Swaps in a minibinder against a plasmid stabilization protein

The target is a plasmid stabilization protein from Pseudomonadota.

Target sequence: MSRLELSLRARKDLQRLVDFLLPNDPEAAADTVNVIRQALTVLTHQPRIGRPAQGRLRELVIQRGNTGYVALYRVSIDLAEVEVLAIRHQRESGYHPGDL

Starting binder sequence: DNTIKKAILNFIEIEIEIIEFTIVRTIKALEKEEEEEEEEEEGGEHNHNPPPPPPELPKKKKKLLKKLMKELKKLEKKEKELKKQ

The predicted pose of the binder on its target:
């Protein structure tokens, strides 16, 4: 089991994702929190589960119904540490895969 | 023993942080709704066209808050039990 870190950017991203949903869809906000927590659990046990991205970074796709999120992260060489660097909503679908 | 236990405790602390900030944001959303209701009552004599917000929405946020508080207590208990020797 790897040690998990969240960057300051990743914490702010998660807060923004919750703030987007919470005013009008608190159930979706709760579901989003739960699927992201589940994804973070998976990262601690399977640090290489995400797809390769730019450089040595990896991306983990996190699905919630018709909506997707992407966590950008890196893994230490010894696999002992995983740092989540950013979390985004898919912003563009096709031409704009952002918000799904 | 100690390395795995430290990793589990670290993860629980991150989960607690996520739940705590979600609680704070839920409270802020409820407070903002109260402010908007007060403004509509005082100054919104021509606010008849927009439909009122669904009455279920503040109840759903209050229900969410209760679930989040329960989850927080569960995580704190789990953390305490793991620190026990």
């Amino acid at each position: 089991m790897s040690r998990l870190e969240l960057s300051l950017r990743a914490r702010k991203d998660l807060q923004r994702l919750v703030d987007f949903l919470l005013p009008n869809d608190p159930e979706a906000a709760a579901d989003t929190v739960n699927v992201i927590r589940q994804a973070l659990t998976v990262l601690t046990h399977q640090p290489r589960i995400g797809r390769p991205a730019q450089g040595r970074l990896r991306e983990l796709v996190i699905q919630r119904g018709n909506t997707g999120y992407v966590a950008l992260y890196r893994v230490s060489i010894d696999l002992a540490e995983v740092e989540v660097l950013a979390i985004r909503h898919q912003r563009e679908s096709g031409y704009h895969p952002g918000d799904l | 023993d100690n390395t795995i236990k430290k990793a589990i405790l670290n993860f629980i602390e991150i989960e607690i942080e996520i739940i705590e900030f979600t609680i704070v944001r839920t409270i802020k959303a409820l407070e903002k709704e109260e402010e908007e209701e007060e403004e509509e009552e005082e100054g919104g004599e021509h606010n008849h066209n927009p439909p009122p917000p669904p009455p279920e929405l503040p109840k759903k946020k209050k229900k969410l808050l209760k679930k989040l508080m329960k989850e927080l207590k569960k995580l704190e208990k789990k953390e305490k039990e793991l620190k026990k020797q």

All structures and outcomes here come from computation, and none has been measured in an experiment.

1. With A7G, F11M and I18V, all in the binder's first helix, the modelled interaction gets weaker. Phe11 lies against target Met1, Leu4, Leu40, Thr41 and Thr44, while Met11 reaches only the leucines. Val18 keeps target Arg37 but loses the contact Ile18 makes with target Leu14, and Gly7 only grazes target Met1. Reduced nonpolar coverage is a likely cause, though no swap is isolated. The starting design remains the template.

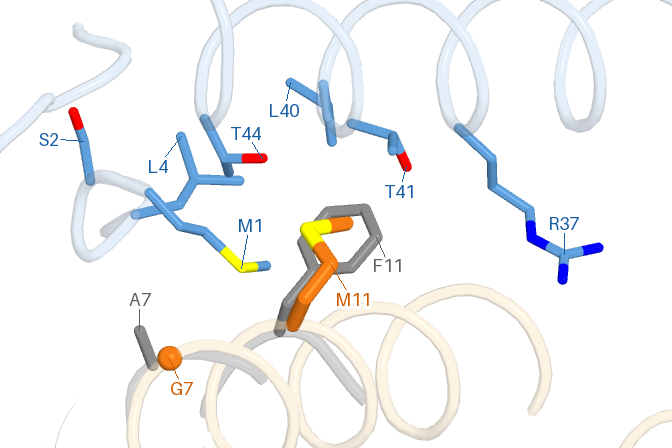
F11M and A7G near target Met1, Leu4, Leu40, Thr41 and Thr44, with old side chains in gray, new ones in orange and target residues in blue. Each close-up shows one of several predicted models, with close polar atoms joined by dashes; the description keeps to bonds found in a majority of the models.

2. N10Y, I14F and I18V make the modelled interaction much weaker, and the mutant cannot be placed reliably on the target. In the template, Asn10 hydrogen-bonds to target Arg3 and the backbone of target Leu4, while Ile14 rests on target Leu4 and Leu6. Aromatic rings may be too bulky at these sites, and Val18 again shortens a nonpolar side chain. The swaps are dropped.

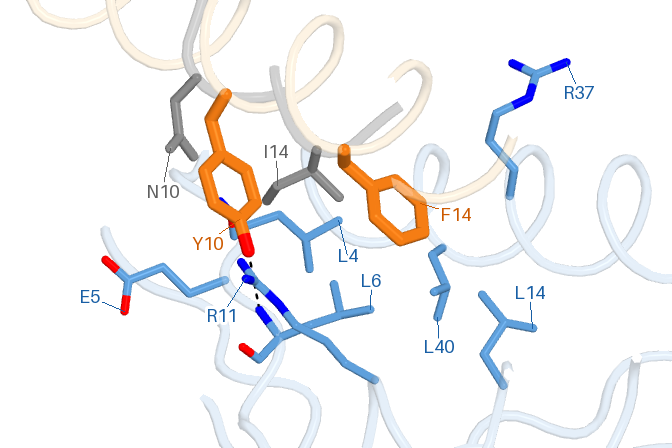
I14F and N10Y beside target Leu4, Glu5 and Leu6.

3. The mutant with I8T, F11L and E15Q has a stronger modelled interaction. Binder Glu15 forms a salt bridge with target Arg37. Its replacement, Gln15, lies along that arginine and hydrogen-bonds to its side chain, its backbone and target Thr41. An amide can both donate and accept hydrogen bonds, which may outweigh the lost charge pair. Thr8 keeps the contact with target Met1, and Leu11 retains target Met1, Thr41 and Thr44 while giving up Leu4 and Leu40. Binder Leu64 also loses target Pro26. The swaps share the credit, and this mutant becomes the template.

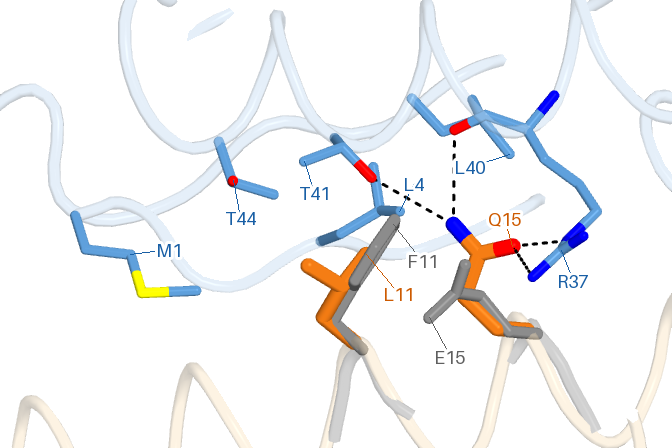
F11L and E15Q with target Met1, Leu4, Arg37, Leu40, Thr41 and Thr44.

4. Combining I18Q, L64F and E71Y leaves the modelled interaction far weaker, with no dependable bound arrangement. Gln18 puts a polar group where isoleucine meets target Leu14 and Arg37. In the second helix, Phe64 adds bulk where leucine touches the small target Ala30, and Tyr71 cannot reproduce the salt bridge from Glu71 to target Arg37. Any of these could be responsible, and none is kept.

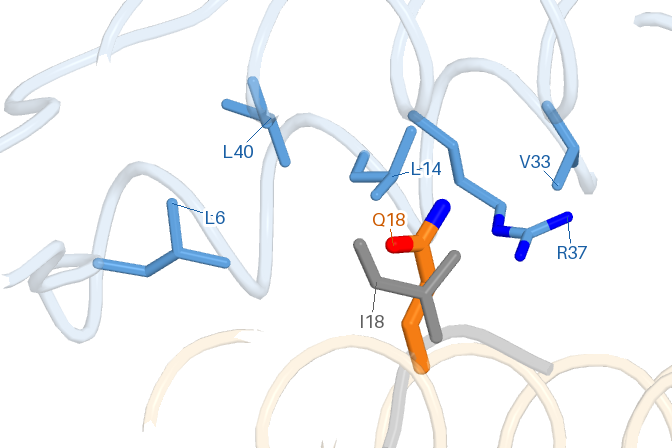
I18Q near target Leu14, Val33, Arg37 and Leu40, with the mutant overlaid on the template's pose.

5. With F21M, K61L and L82V, the modelled interaction gets stronger. Met21 touches target Leu14 and Gln15 just as Phe21 does. Leu61 stays on target Pro26 but gives up the lysine's contact and backbone hydrogen bond with target Pro23. Nearby, binder Leu57 shifts from target Asn24 to Pro23, Leu64 regains target Pro26, and Lys60 leaves target Glu27. A group of leucines may suit these nonpolar proline rings, although the swaps are not tested separately. Position 82 has no lasting contact with the target before or after. This mutant is the new template.

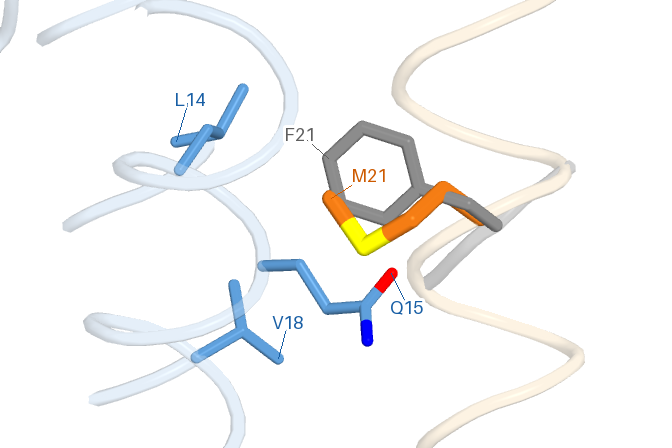
F21M next to target Leu14, Gln15 and Val18.

6. I4L, I19V and A29N leave the modelled interaction about the same. Binder Leu4 and Asn29 turn glancing contacts with target Met1 and Leu22, respectively, into firmer ones. Val19 rests on target Arg37 as Ile19 does, and binder Met21 picks up target Val18. The added contacts bring no clear benefit, so the template is unchanged.

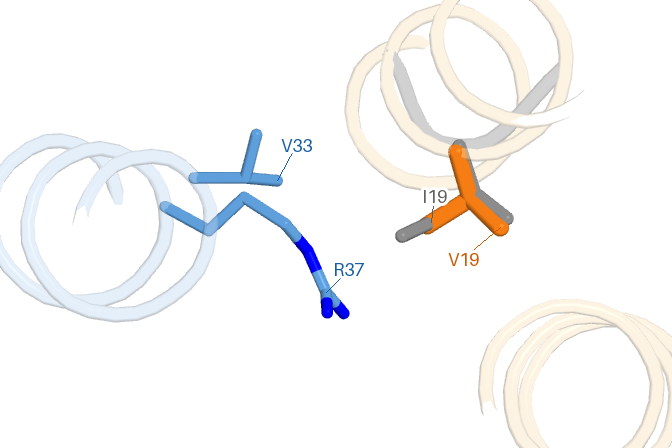
I19V beside target Val33 and Arg37.

7. For A7N, A29N and G44A, the modelled interaction is essentially unchanged. Ala7 touches only target Met1, whereas Asn7 hydrogen-bonds to its backbone and extends to target Ser2 and Arg3. Binder Asn10 gains a hydrogen bond to Arg3, and Asn29 settles against target Leu22. Position 44, in the binder's loop, makes no steady contact. Bonds at an exposed chain end may do little more than replace bonds to water. The swaps are not adopted.

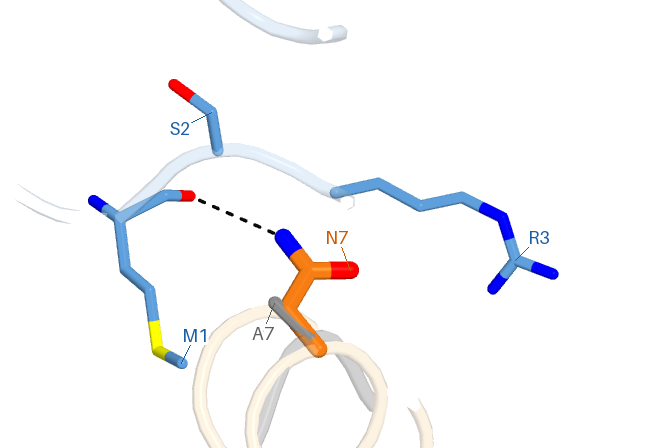
A7N with target Met1, Ser2 and Arg3.

8. A7N and A29N, now with K78L, again give a similar modelled interaction. Asn7 repeats its contacts with the start of the target chain, but Asn29 only brushes target Leu22 and Pro23, so its fit appears loose. Neither lysine nor leucine at 78 engages the target steadily. The template stays.

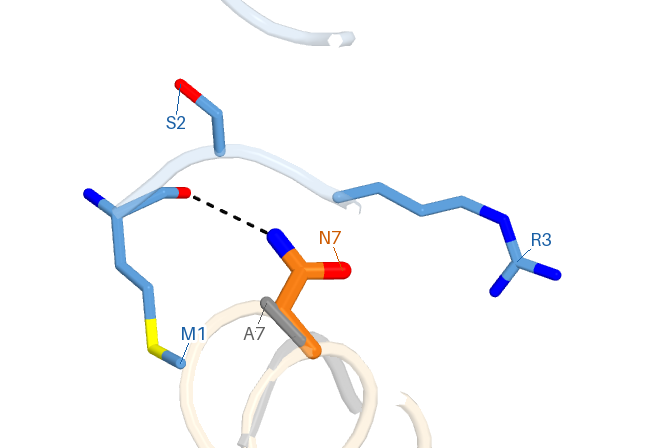
A7N alongside target Met1, Ser2 and Arg3.

9. The modelled interaction holds level with K6Q, A7N and K70A. Asn7 bonds to the backbone of target Met1, and binder Asn10 to target Arg3. Neither replaced lysine has a persistent target contact, nor do Gln6 and Ala70, which probably explains why removing these charges is tolerated. Nothing is carried forward.

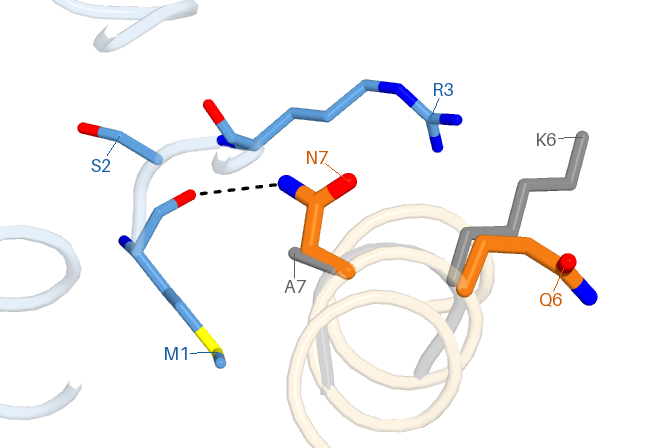
A7N and K6Q near target Met1, Ser2 and Arg3.

10. A7N with E39A and G44A also makes little difference to the modelled interaction. The same hydrogen bonds to target Met1 and Arg3 appear, while binder positions 39 and 44 stay out of steady contact. Across these different companions, Asn7 consistently adds contacts without a predicted gain. The template is retained.

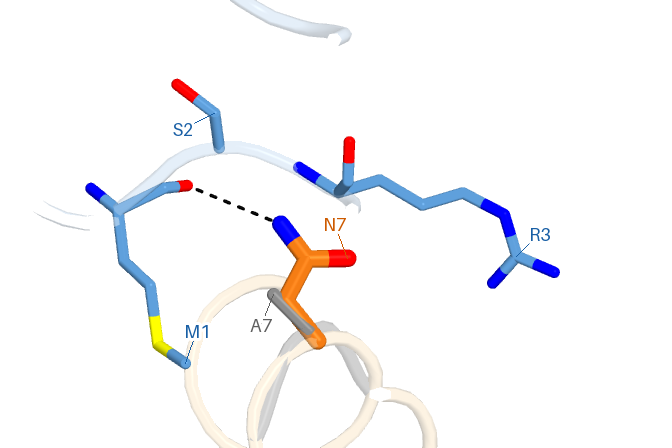
A7N facing target Met1, Ser2 and Arg3.

11. With I18Y, K60P and L64R, the modelled interaction gets much weaker and the binder's position becomes uncertain. Tyr18 may be too large for the place isoleucine fills between target Leu14 and Arg37. Pro60 replaces a lysine that touches target Pro26 and could distort the second helix, since proline lacks a backbone NH. Arg64 brings charge to the nonpolar contact with target Pro26 and Ala30. The mutant is set aside.

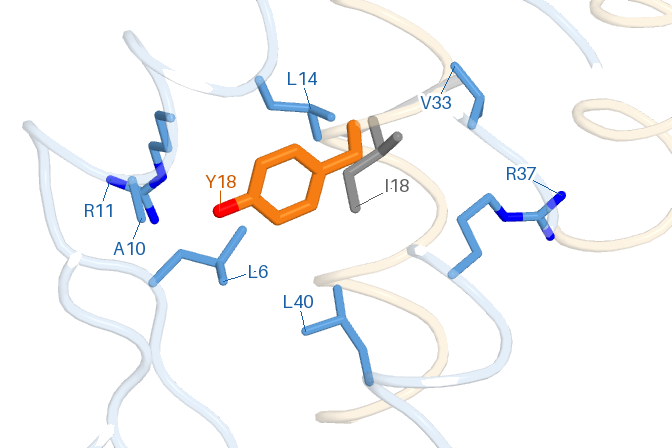
I18Y among target Leu6, Leu14, Val33, Arg37 and Leu40, superimposed on the template's pose.

12. I19K, M21Q and L57K sharply weaken the modelled interaction, and no trustworthy complex emerges. Each swap makes a nonpolar contact residue polar or charged. Lys19 would sit by target Arg37, where like charges may repel. Gln21 replaces the methionine on target Leu14 and Gln15, and Lys57 replaces the leucine on target Pro23 and Pro26. Their separate costs are unknown, and the template stands.

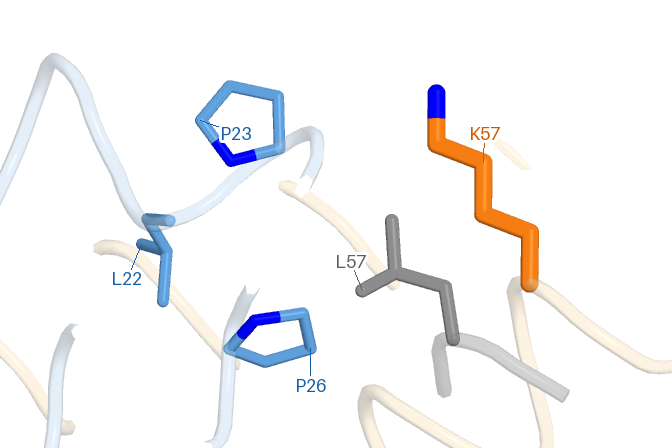
L57K near target Leu22, Pro23 and Pro26.

13. The mutant carrying N10H, L61A and L64M has a far weaker modelled interaction and no well-defined placement. The ring of His10 may not fit where asparagine bonds to the backbone of target Leu4. Ala61 offers less surface to target Pro26, and Met64 changes the shape presented to target Pro26 and Ala30. Nonpolar character alone may be insufficient here, though His10 could also account for the loss. These swaps are discarded.

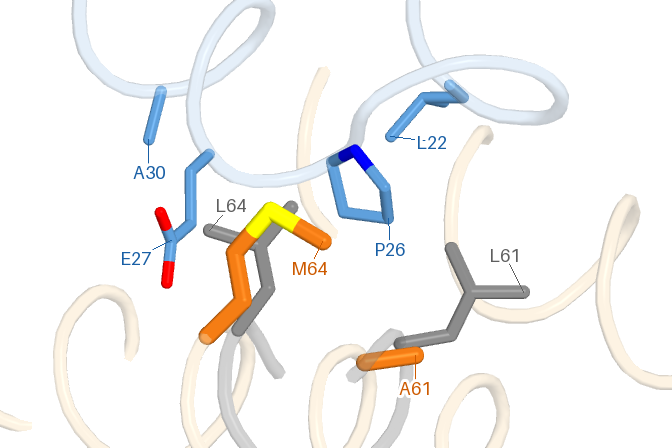
L64M and L61A near target Pro26, Glu27 and Ala30, laid over the template's pose.

14. After A7Q, E17D and R25Y, the modelled interaction is about as strong as before. Gln7 extends from target Met1 to Ser2 and Arg3. The shorter Asp17 keeps the salt bridge to target Arg11 but no longer lies against it. Tyr25 touches target Gln15 and Asp19, losing the arginine's salt bridge to Asp19 and its contact with target Val18, which binder Met21 now reaches. That salt bridge seems dispensable, although gains and losses may cancel. The template is not replaced.

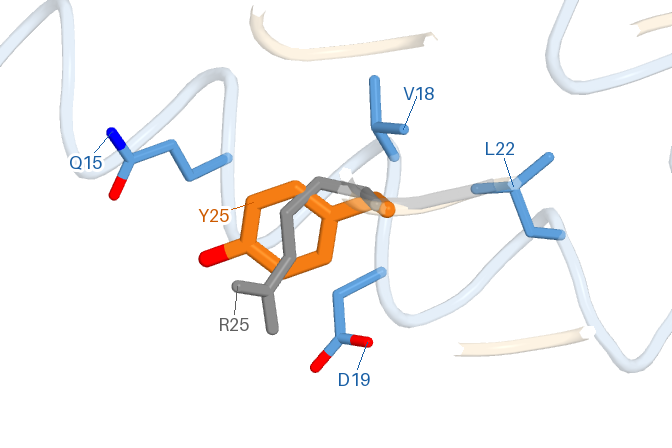
R25Y with target Gln15, Val18, Asp19 and Leu22.

15. N10V, Q15N and L57M produce no clear change in the modelled interaction. Val10 still touches target Arg3 but cannot make the side-chain hydrogen bond to the backbone of target Leu4. Asn15 keeps a hydrogen bond to target Arg37 while losing those to its backbone and to target Thr41. Met57 covers target Pro23 and Pro26 and adds Asn24, as binder Lys60 loses Pro26 and Leu64 loses target Ala30. The contacts do not explain why these losses cost so little, but the missing bonds appear nonessential. The template carries on.

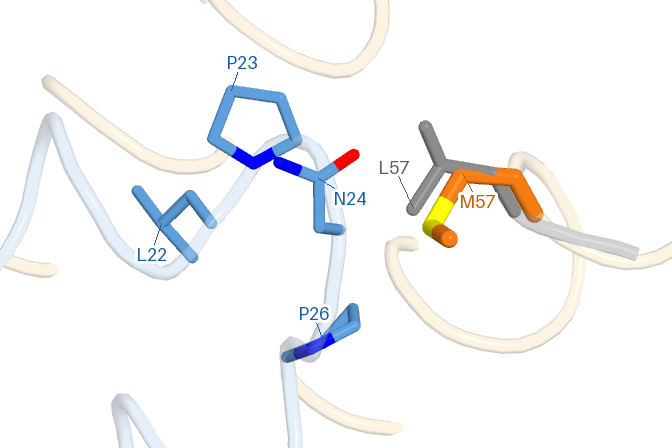
L57M beside target Leu22, Pro23, Asn24 and Pro26.

16. With L11G, Q15D and R25H, the modelled interaction becomes much weaker, and the prediction settles on no reliable binding mode. Gly11 removes the side chain covering target Met1, Thr41 and Thr44 and may loosen the helix. Asp15 lacks glutamine's reach and donor group for target Arg37 and Thr41. His25 is unlikely to keep the salt bridge to target Asp19, but Tyr25 is tolerated without it, so the other swaps seem likelier causes. None is retained.

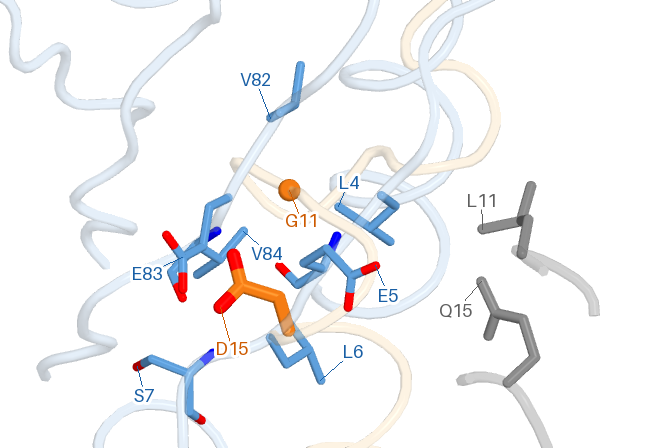
Q15D and L11G, mapped onto the template's pose, with target Leu4, Glu5, Leu6, Ser7, Val82, Glu83 and Val84.

17. N10E, E17Q and E71I greatly weaken the modelled interaction, leaving the binder's placement in doubt. Gln17 and Ile71 remove the negative charges that pair with target Arg11 and Arg37, respectively. Glu10 puts a longer, charged side chain where asparagine meets target Arg3 and the Leu4 backbone. The lost salt bridges are a plausible cause, but Glu10 may contribute. The template is kept.

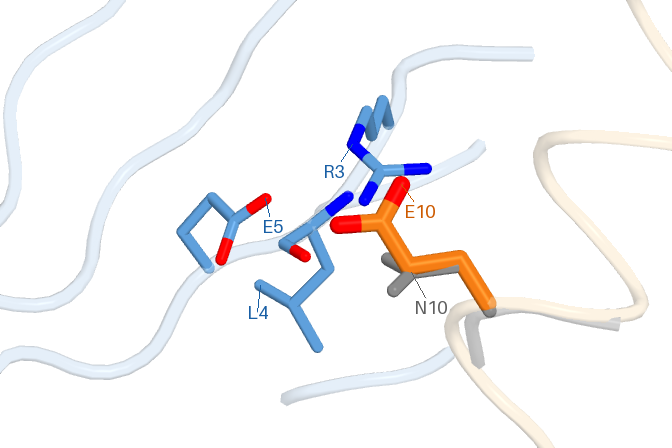
N10E near target Arg3, Leu4 and Glu5, shown on the template's pose.

The best design overall is mutant 5, which carries I8T, F11L, E15Q, F21M, K61L and L82V. Its interface is predicted with confidence, and its modelled interaction is stronger than that of the starting design.

Final binder sequence: DNTIKKATLNLIEIQIEIIEMTIVRTIKALEKEEEEEEEEEEGGEHNHNPPPPPPELPKKLKKLLKKLMKELKKLEKKEKEVKKQ

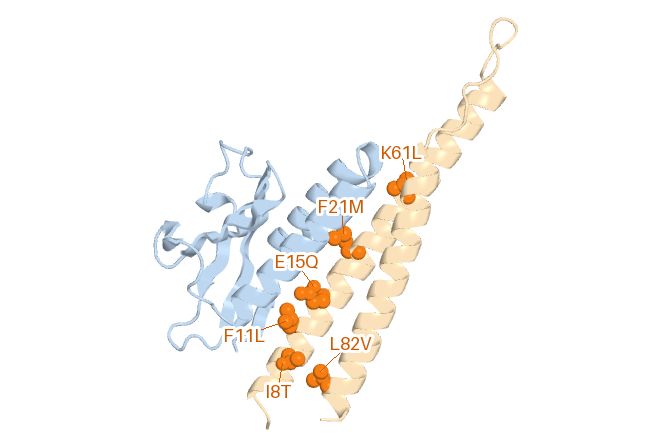
The final complex, with the target in pale blue, the binder in pale orange and side chains that differ from the start as orange spheres.

Because the swaps come in groups, the preferences of individual positions are inferences. Along the binder's first helix, the predictions favor medium-sized nonpolar side chains: Leu11 on target Met1, Thr41 and Thr44, Ile14 on target Leu4 and Leu6, Ile18 on target Leu14 and Arg37, and Met21 on target Leu14 and Gln15. Every mutant that replaces Ile18 is predicted to be weaker. On the second helix, they favor leucines at 57, 61 and 64 over target Pro23, Pro26 and Ala30. Methionine is tolerated at 57, while every mutant that changes Leu64 fares far worse.

Around target Arg37, the predictions favor an amide at binder position 15, isoleucine or valine at 19, and glutamate at 71. Target Arg11 pairs with either acidic residue at binder position 17. Position 10 accepts compact asparagine or valine, and 25 accepts arginine or tyrosine.

The predictions argue against larger side chains at 10 and 14, polar or charged replacements at the central nonpolar contacts, glycine or proline at helical contact sites, and removal of the acids facing the target's arginines. Extra contacts from binder positions 4, 7 and 29 bring no clear predicted gain.